# Nanobody design against a Pseudonocardiaceae recombinase domain

The target is a resolvase/invertase-type recombinase catalytic domain-containing protein from Pseudonocardiaceae.

Target sequence: MSNLKPLAYGYLRLSPEIDDGTVRVIELKVKQHAEALGYEFATYFYEDGSGCFSAWNELLTEVQRADAHHVIVPSLDHLTSHPILRLSLLQRAQEAKVEVHELSDE

Starting nanobody, numbered sequentially along the chain: QVQLQESGGGLVQAGGSLRLSCAASGTIFSLANMGWYRQAPGKEREFVATIFRNGSIKYADSVKGRFTISRDNAKNTVYLQMNSLKPEDTAVYYCAVLVGYRYYRRYWGQGTQVTVSS

Computed backbone of the complex, before any changes:
Amino acid sequence: MSNLKPLAYGYLRLSPEIDDGTVRVIELKVKQHAEALGYEFATYFYEDGSGCFSAWNELLTEVQRADAHHVIVPSLDHLTSHPILRLSLLQRAQEAKVEVHELSDE
Amino acid sequence: QVQLQESGGGLVQAGGSLRLSCAASGTIFSLANMGWYRQAPGKEREFVATIFRNGSIKYADSVKGRFTISRDNAKNTVYLQMNSLKPEDTAVYYCAVLVGYRYYRRYWGQGTQVTVSS
Repeated sequence: MSNLKPLAYGYLRLSPEIDDGTVRVIELKVKQHAEALGYEFATYFYEDGSGCFSAWNELLTEVQRADAHHVIVPSLDHLTSHPILRLSLLQRAQEAKVEVHELSDE
Repeated sequence: QVQLQESGGGLVQAGGSLRLSCAASGTIFSLANMGWYRQAPGKEREFVATIFRNGSIKYADSVKGRFTISRDNAKNTVYLQMNSLKPEDTAVYYCAVLVGYRYYRRYWGQGTQVTVSS
């Protein structure tokens, strides 16, 4: 049996205050959302609370390597809460032909 | 696989100082985020401070200005300098490390007791 579904990846920004059980709940919701949209869920990338975007940049590299086009985030605040920086990060995803999906886009 | 060993706890009078240390092994230390947490009896564990691999630092509001986190990558060690200690700082202090971008795992030390007498 072959898998014909497009791939999707998860991206989570996790602060040092977050409880590990809460992380597992968010992971499940992201995976289930990807499957509900008709995608095959690949894996997660995790950003820390330092304000950097190293994991985001590595995710975009992996998405291009895998010929994928879909990233699921719990909300756009996981990219950043800063409006101007958010537009810049989304522009980089668009340039990589990546669509970013929020859980709230149901 | 990751091993964390805290030291430097003890009994100290209010207003005093202690320096906690945490030696790490079993990970690439310079690529890890290192943190301190504490748990008083009957309370939930709370965040104290984190030093990220890029060198940026975050503190809980209750300790800002009194506590300083630092790391020495050559010694694979993170420190917590605790000044102006108060009885409410009494807790078991835990070192923690978070590694990697591809999986989420937080590893904990065994803890060291800090007791601040009034």

All structures and binding effects here are computed estimates that only experiments could confirm.

## CDR2 and the target loops around Pro16 and Asp48

The mutant p.Lys58Tyr/p.Arg102Trp is expected to reduce affinity greatly relative to the starting design, which is the first incumbent. In CDR2, Lys58 rests on target Pro16 and forms a salt bridge with target Glu17. Tyrosine touches both and hydrogen-bonds to the glutamate, but offers no countercharge. In CDR3, Trp102 gives up the arginine's packing against target Phe45 and only grazes the residues nearby. Binder Arg106 also loses its hydrogen bond to the target's Pro16 backbone.

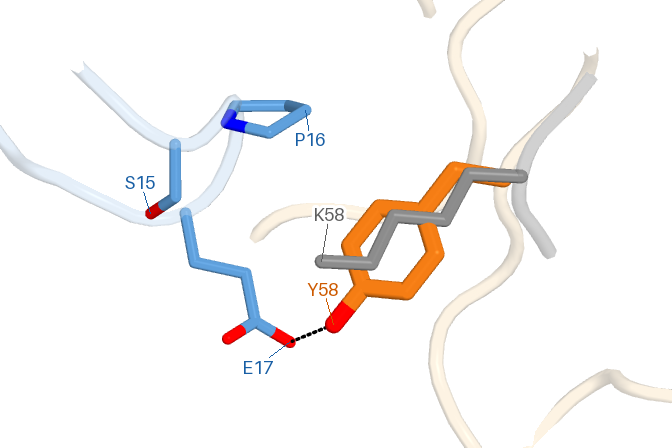
p.Lys58Tyr beside target Ser15, Pro16 and Glu17, with the old side chain gray, the new one orange and target residues blue. These views use one predicted model apiece and draw its polar contacts as dashes; a bond that most other predictions lack is treated as absent in the text.

With p.Phe52Tyr/p.Arg102Pro, affinity is expected to fall. Binder Phe52 bridges two target loops, touching Pro16 on one and Asp48, Gly49 and Ser50 on the other. Tyrosine keeps the second loop but lets go of Pro16. Pro102 loses target Phe45, and binder Tyr104 loses its hydrogen bonds to target Asp20 and Arg24, perhaps because proline constrains the CDR3 backbone.

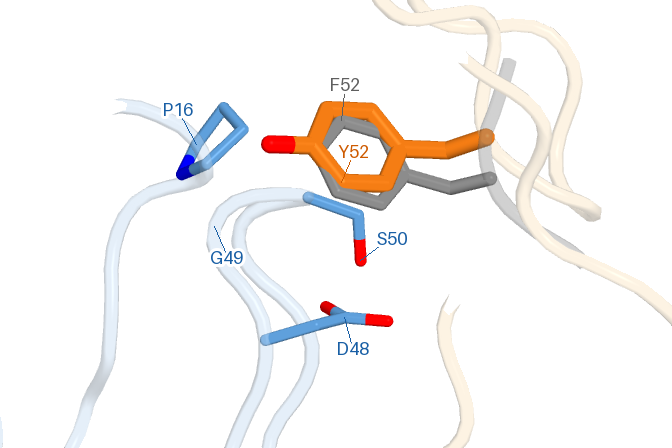
p.Phe52Tyr with target Pro16, Asp48, Gly49 and Ser50.

A large reduction in affinity is expected from p.Asn33Leu/p.Thr50Leu. In the incumbent, Asn33 of CDR1 hydrogen-bonds to target Asp48, while Thr50 of CDR2 lies against target Pro16. Leucine cannot make that hydrogen bond and may be too bulky beside the proline. The mutant has no reliable modelled placement, so neither idea can be checked.

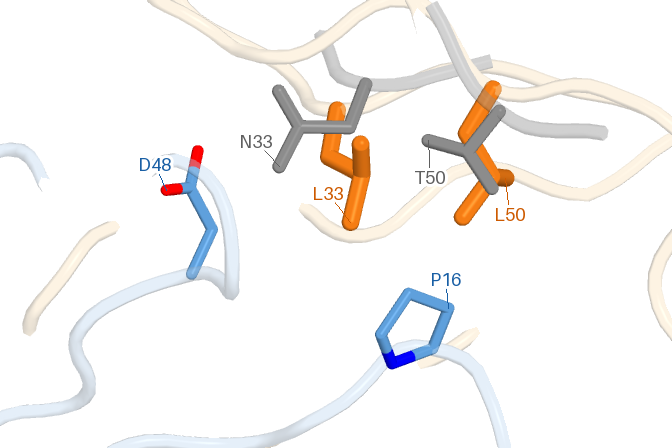
p.Asn33Leu/p.Thr50Leu with target Pro16 and Asp48.

The pair p.Thr50Val/p.Phe52Asn is likewise expected to reduce affinity sharply, and its position on the target is uncertain. Both original side chains touch target Pro16. Valine roughly preserves threonine's shape without the hydroxyl, whereas asparagine replaces a broad aromatic face with a small amide. The missing ring is a plausible cause, though the mutations are not tested apart.

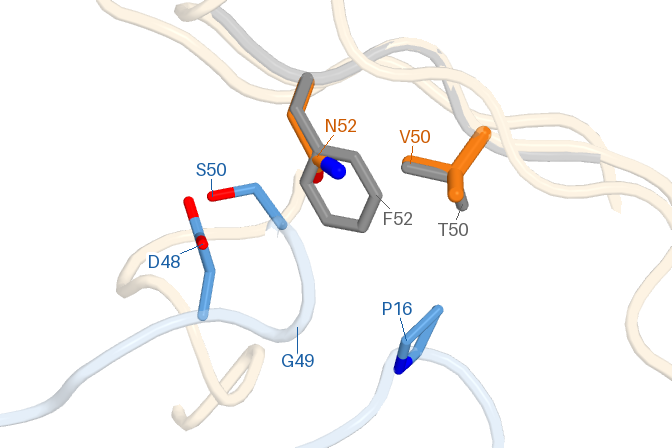
p.Thr50Val/p.Phe52Asn laid onto the incumbent's pose, with target Pro16, Asp48, Gly49 and Ser50.

## CDR3 and the surface around Leu14 and Tyr46

For p.Asn54Thr/p.Tyr104Met, the expected result is much lower affinity, with no dependable binding geometry. Binder Asn54 only skims target Ser50 and Cys52. Binder Tyr104 is far more engaged, lying against target Leu14, Asp20, Val23 and Tyr46, with hydrogen bonds to Asp20 and, through backbone, Arg24. Methionine stays hydrophobic but lacks both ring and hydroxyl, which probably matters at such a site.

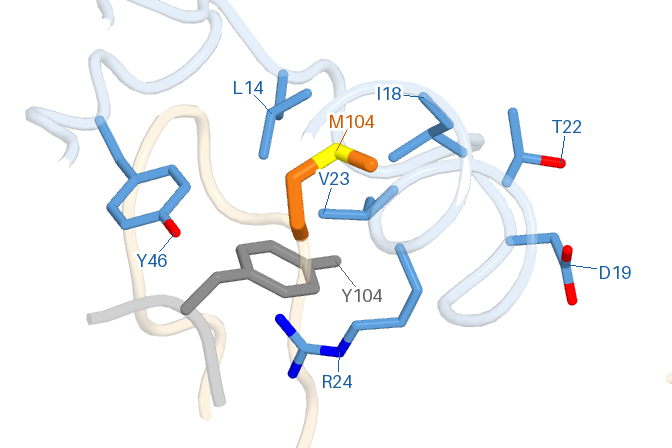
p.Tyr104Met laid onto the incumbent's pose, with target residues including Leu14, Val23, Arg24 and Tyr46.

The mutant p.Gly100Met/p.Arg102Lys is expected to enhance affinity and becomes the incumbent. Gly100 has no steady contact with the target, whereas methionine reaches target Leu14, Tyr46 and Asp48. Its flexible, nonpolar side chain seems suited to covering the leucine and aromatic ring. Lys102 keeps a positive charge but trades packing on target Phe45 for a faint touch of Tyr46.

Elsewhere, binder Arg106 settles against target Asp20, while binder Tyr101 loses its backbone hydrogen bond to target Tyr46 and its packing on target Ser54 and Ala55. The new methionine contacts may outweigh these losses, but the gain belongs to the pair, and both mutations carry forward.

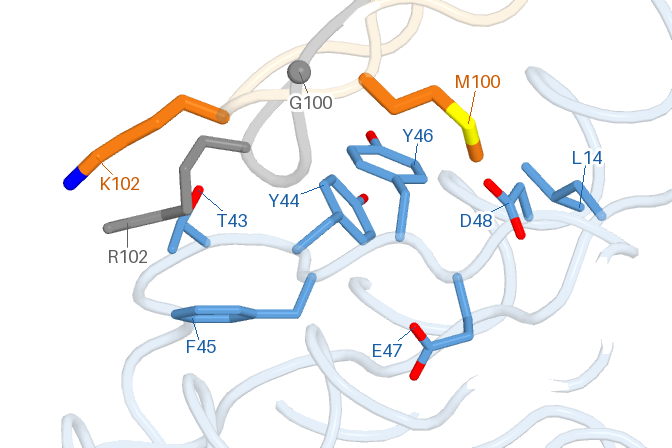
p.Gly100Met/p.Arg102Lys with target Leu14 and the stretch from Thr43 to Asp48.

## The Asp48–Ser50 loop, Glu17 and the rim by Tyr46

Introducing p.Phe52Leu/p.Tyr103Leu is expected to reduce affinity greatly. Leu52 retains target Pro16, Gly49 and Ser50 but loses Asp48, and position 103 only brushes target Tyr46 before and after. The neighbours rearrange: binder Arg53 gains a salt bridge to target Asp48, and binder Asn54 moves against target Ser50, shifting its hydrogen bond to that residue's backbone. Binder Phe47 and Lys58 both come off target Pro16, a loss the new polar contacts apparently cannot offset.

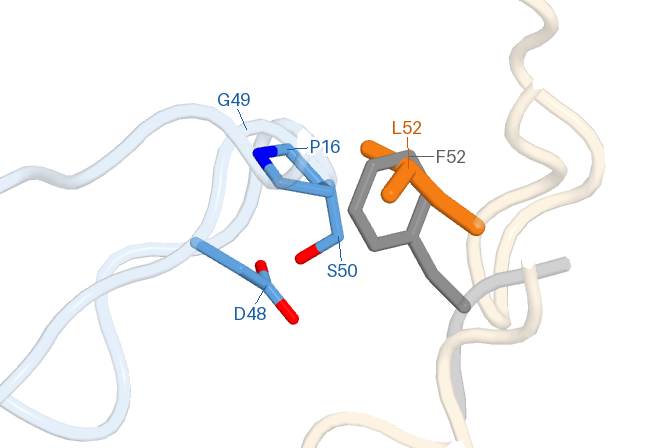
p.Phe52Leu with target Pro16, Asp48, Gly49 and Ser50.

Lower affinity is expected for p.Phe52Val/p.Lys58Ile. The short Val52 reaches target Asp48 and Ser50 but no longer Pro16 or Gly49. Ile58 still rests on target Pro16 but cannot pair with Glu17. Binder Tyr104 gains packing on target Asp20, yet binder Arg106 loses its hydrogen bonds to the backbone of target Pro16 and Ile18, suggesting a looser hold on that whole loop.

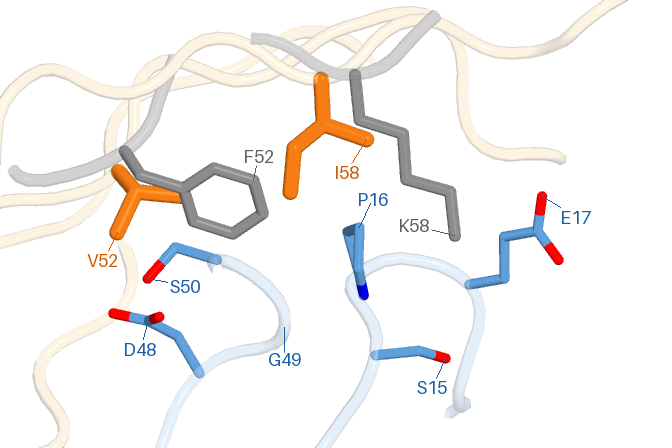
p.Phe52Val/p.Lys58Ile with target Ser15 to Glu17 and Asp48 to Ser50.

The combination p.Lys58Tyr/p.Tyr103Gly is expected to reduce affinity. Tyr58 lies against target Pro16 and Glu17 without the salt bridge, and binder Arg106 again loses its bond to the target's Pro16 backbone. Gly103 stays marginal to target Tyr46. Each replacement of Lys58 has removed the charge pair and accompanied a predicted decline, which suggests the charge is useful.

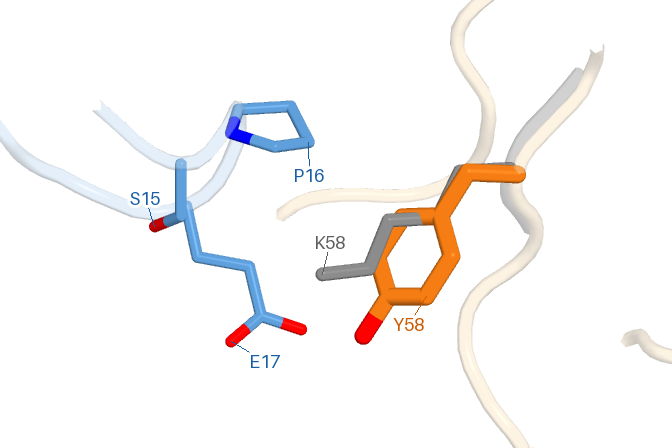
p.Lys58Tyr with target Ser15, Pro16 and Glu17.

With p.Arg53Leu/p.Tyr103Leu, a drop in affinity is expected. Binder Arg53 only grazes target Asp48 and Ser54, and leucine makes no steady contact there. Leu103 remains at the fringe of target Tyr46. These small differences do not explain the result, although losing a positive charge near an aspartate could contribute.

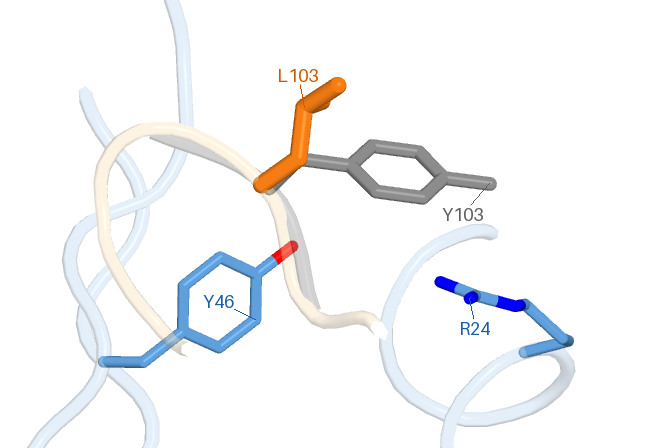
p.Tyr103Leu with target Arg24 and Tyr46.

The mutant p.Phe52Ser/p.Tyr104Asn is expected to reduce affinity severely and cannot be placed on the target with confidence. It swaps both the ring between target Pro16 and Asp48 and the ring over target Leu14, Val23 and Tyr46 for small polar groups. These probably leave too much nonpolar surface uncovered.

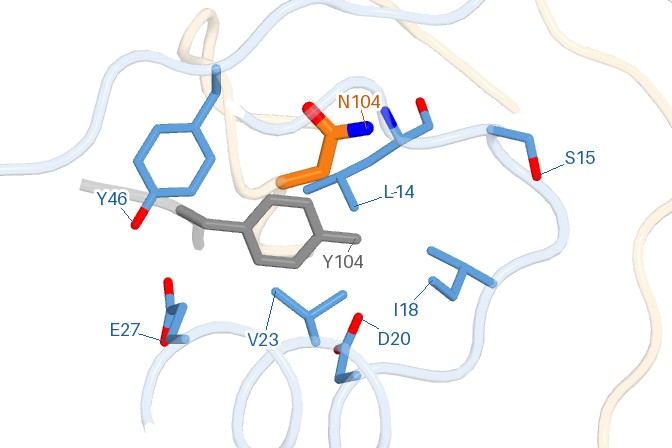
p.Tyr104Asn laid onto the incumbent's pose, with target residues including Leu14, Asp20, Val23 and Tyr46.

For p.Ser56Ala/p.Tyr103Arg, affinity is expected to stay about the same, and the incumbent is kept. Binder position 56 goes from a light touch on target Ser50 to packing against it, while Arg103 merely brushes target Tyr46, as tyrosine does. Both positions appear peripheral enough to accept these substitutions.

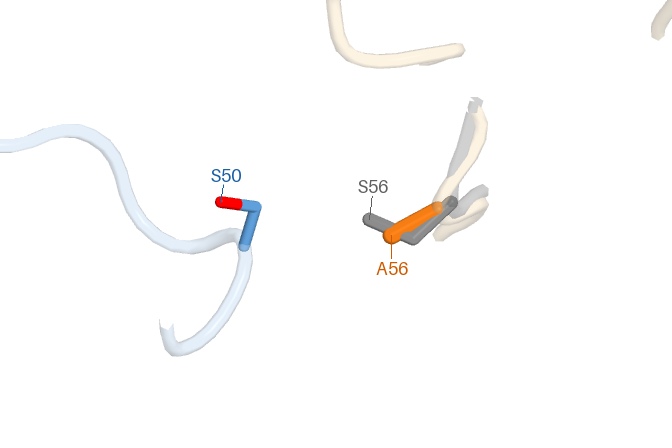
p.Ser56Ala next to target Ser50.

## The Pro16–Asp20 segment and the neighbouring Leu14 patch

A steep fall in affinity is expected from p.Phe52Leu/p.Arg106Ser, which yields no trustworthy complex. In the incumbent, Arg106 of CDR3 hydrogen-bonds to the backbone of target Pro16 and Ile18, and lies against Asp20 in a salt bridge. Serine has neither the reach nor the charge for this. Leu52 removes the ring beside target Pro16 at the same time, so either mutation could be responsible.

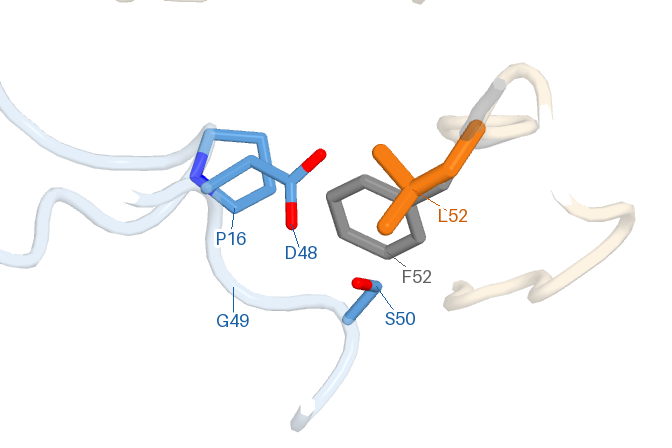
p.Phe52Leu laid onto the incumbent's pose, with target Pro16, Asp48, Gly49 and Ser50.

The pair p.Tyr104Arg/p.Arg106Val is expected to reduce affinity greatly, again without a clear placement. Both original side chains bond to target Asp20. An arginine at 104 might in principle pair with it, but would bring charge onto the nonpolar patch of target Leu14 and Val23. Valine at 106 has no polar side-chain group to offer the target's backbone.

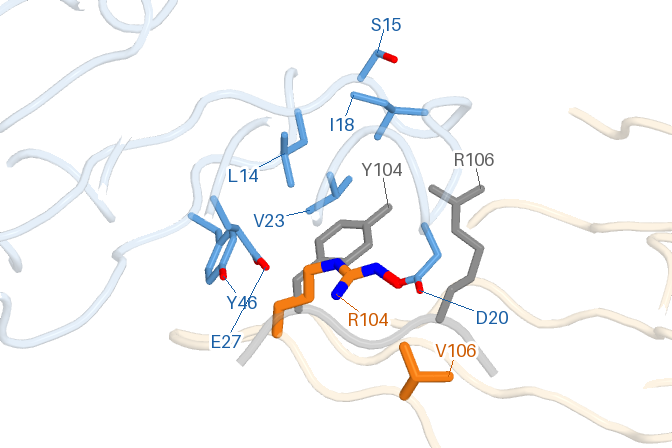
p.Tyr104Arg/p.Arg106Val with target residues including Leu14, Ile18, Asp20, Val23 and Tyr46.

Much lower affinity is also expected for p.Met100Trp/p.Arg106Asn, whose binding geometry is unresolved. Rigid, bulky tryptophan may not fit where methionine lies among target Leu14, Tyr46 and Asp48. Asparagine can donate hydrogen bonds, but it is shorter than arginine and cannot form the salt bridge to target Asp20.

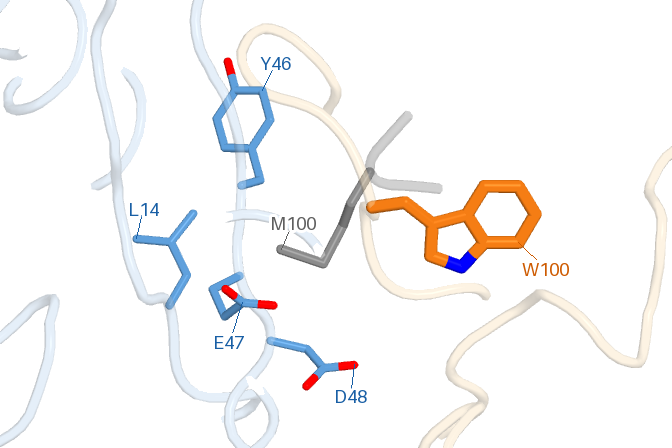
p.Met100Trp laid onto the incumbent's pose, with target Leu14, Tyr46, Glu47 and Asp48.

The mutant p.Phe52Tyr/p.Met100Leu is expected to reduce affinity. Tyr52 again loses target Pro16. Leu100 keeps target Tyr46 and Asp48 but misses Leu14, possibly because its branched chain has less reach. Binder Asn54 loses its hydrogen bond to target Ser50. Binder Arg106 loses both its bond to the target's Pro16 backbone and its packing on Asp20, against which binder Tyr104 now rests.

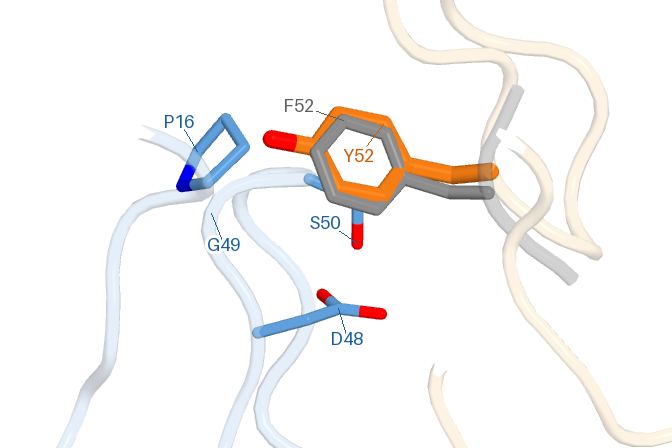
p.Phe52Tyr with target Pro16, Asp48, Gly49 and Ser50.

## CDR1 and CDR2 around Asp48

With p.Leu31Gly/p.Asn33Asp, affinity is expected to rise, and this mutant becomes the incumbent. Binder position 31 has no steady target contact as either leucine or glycine. Asp33 still lies against target Asp48, but the asparagine's hydrogen bond gives way to a close approach of like charges, which is normally unfavourable. The contacts therefore do not explain the gain. Glycine might let CDR1 adopt a more suitable shape, but neither mutation is tested alone. Both carry forward.

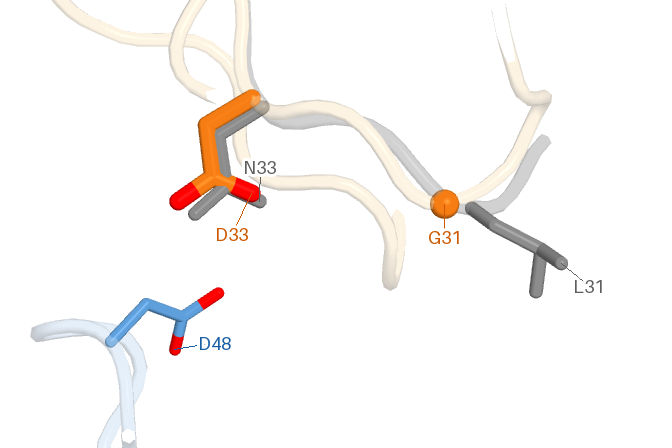
p.Leu31Gly/p.Asn33Asp with target Asp48.

The combination p.Phe52Gln/p.Arg53His is expected to reduce affinity sharply. Gln52 keeps target Pro16 but loses Asp48, Gly49 and Ser50. His53 gains a hydrogen bond to target Asp48, and binder Leu98 and Tyr104 gain packing on target Pro16 and Asp20, respectively. Against that, binder Asp33 leaves target Asp48, binder Phe47 leaves target Pro16, and binder Asn54 loses its bond to target Ser50. The scattered gains seem a poor substitute for a ring that spans both loops.

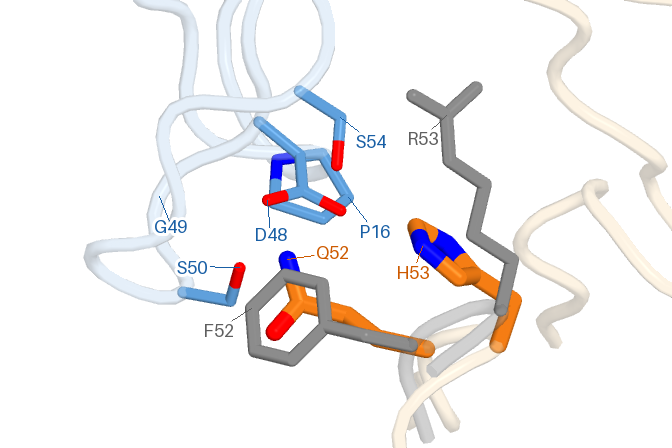
p.Phe52Gln/p.Arg53His with target Pro16, Asp48, Gly49, Ser50 and Ser54.

Reduced affinity is expected from p.Phe52Tyr/p.Tyr103Gly. Tyr52 once more holds target Asp48 to Ser50 while losing Pro16, and binder Arg106 no longer rests against target Asp20. Gly103 keeps only a faint contact with target Tyr46. The same loss of Pro16 in every Tyr52 mutant suggests that even an added hydroxyl shifts the ring.

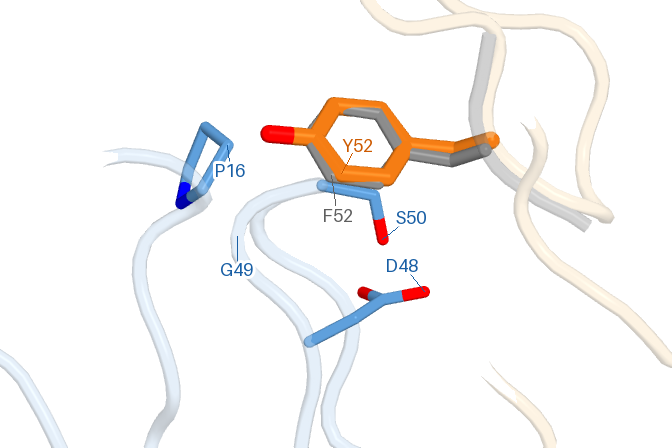
p.Phe52Tyr with target Pro16, Asp48, Gly49 and Ser50.

## The whole interface

The best design overall is p.Leu31Gly/p.Asn33Asp/p.Gly100Met/p.Arg102Lys. Its interface is modelled with confidence, and it is expected to have much higher affinity than the starting nanobody.

Final sequence: QVQLQESGGGLVQAGGSLRLSCAASGTIFSGADMGWYRQAPGKEREFVATIFRNGSIKYADSVKGRFTISRDNAKNTVYLQMNSLKPEDTAVYYCAVLVMYKYYRRYWGQGTQVTVSS

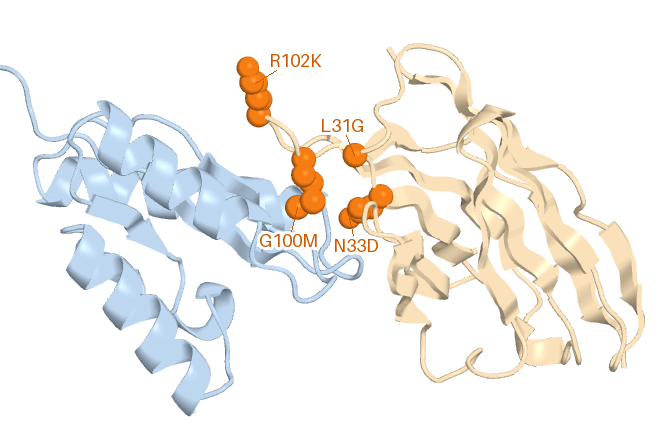
The final complex, with the target pale blue, the binder pale orange and side chains that differ from the start as orange spheres.

Since the mutations all come in pairs, preferences at single positions are inferences. The predictions favor a binder that surrounds target Pro16, here with framework Tyr37 and Phe47 and with Thr50, Phe52 and Lys58 of CDR2. Binder position 52 appears to need phenylalanine, as no replacement reproduces its span from target Pro16 across Asp48, Gly49 and Ser50. Binder Asn54 adds a hydrogen bond to target Ser50.

On the target's Leu14, Val23 and Tyr46 patch, the predictions favor tyrosine at binder position 104, which also bonds to target Asp20. Beside it they favor a long, flexible, nonpolar methionine at 100, which in the final design touches target Leu14, Tyr46, Glu47 and Asp48. They also favor positive charges facing the target's acids: binder Lys58 for Glu17, and binder Arg106 for Asp20 and the nearby backbone. Binder Asp33 beside target Asp48 is an unexplained exception and no reason to seek out like charges.

The changes to avoid, by these predictions, are replacing the binder's rings at 52 and 104, neutralizing 58 or 106, and accepting new polar contacts at the cost of packing around target Pro16. Peripheral positions are not automatically free either: alanine at binder position 56 with arginine at 103 appears tolerated, but every mutant with leucine or glycine at 103 is expected to reduce affinity.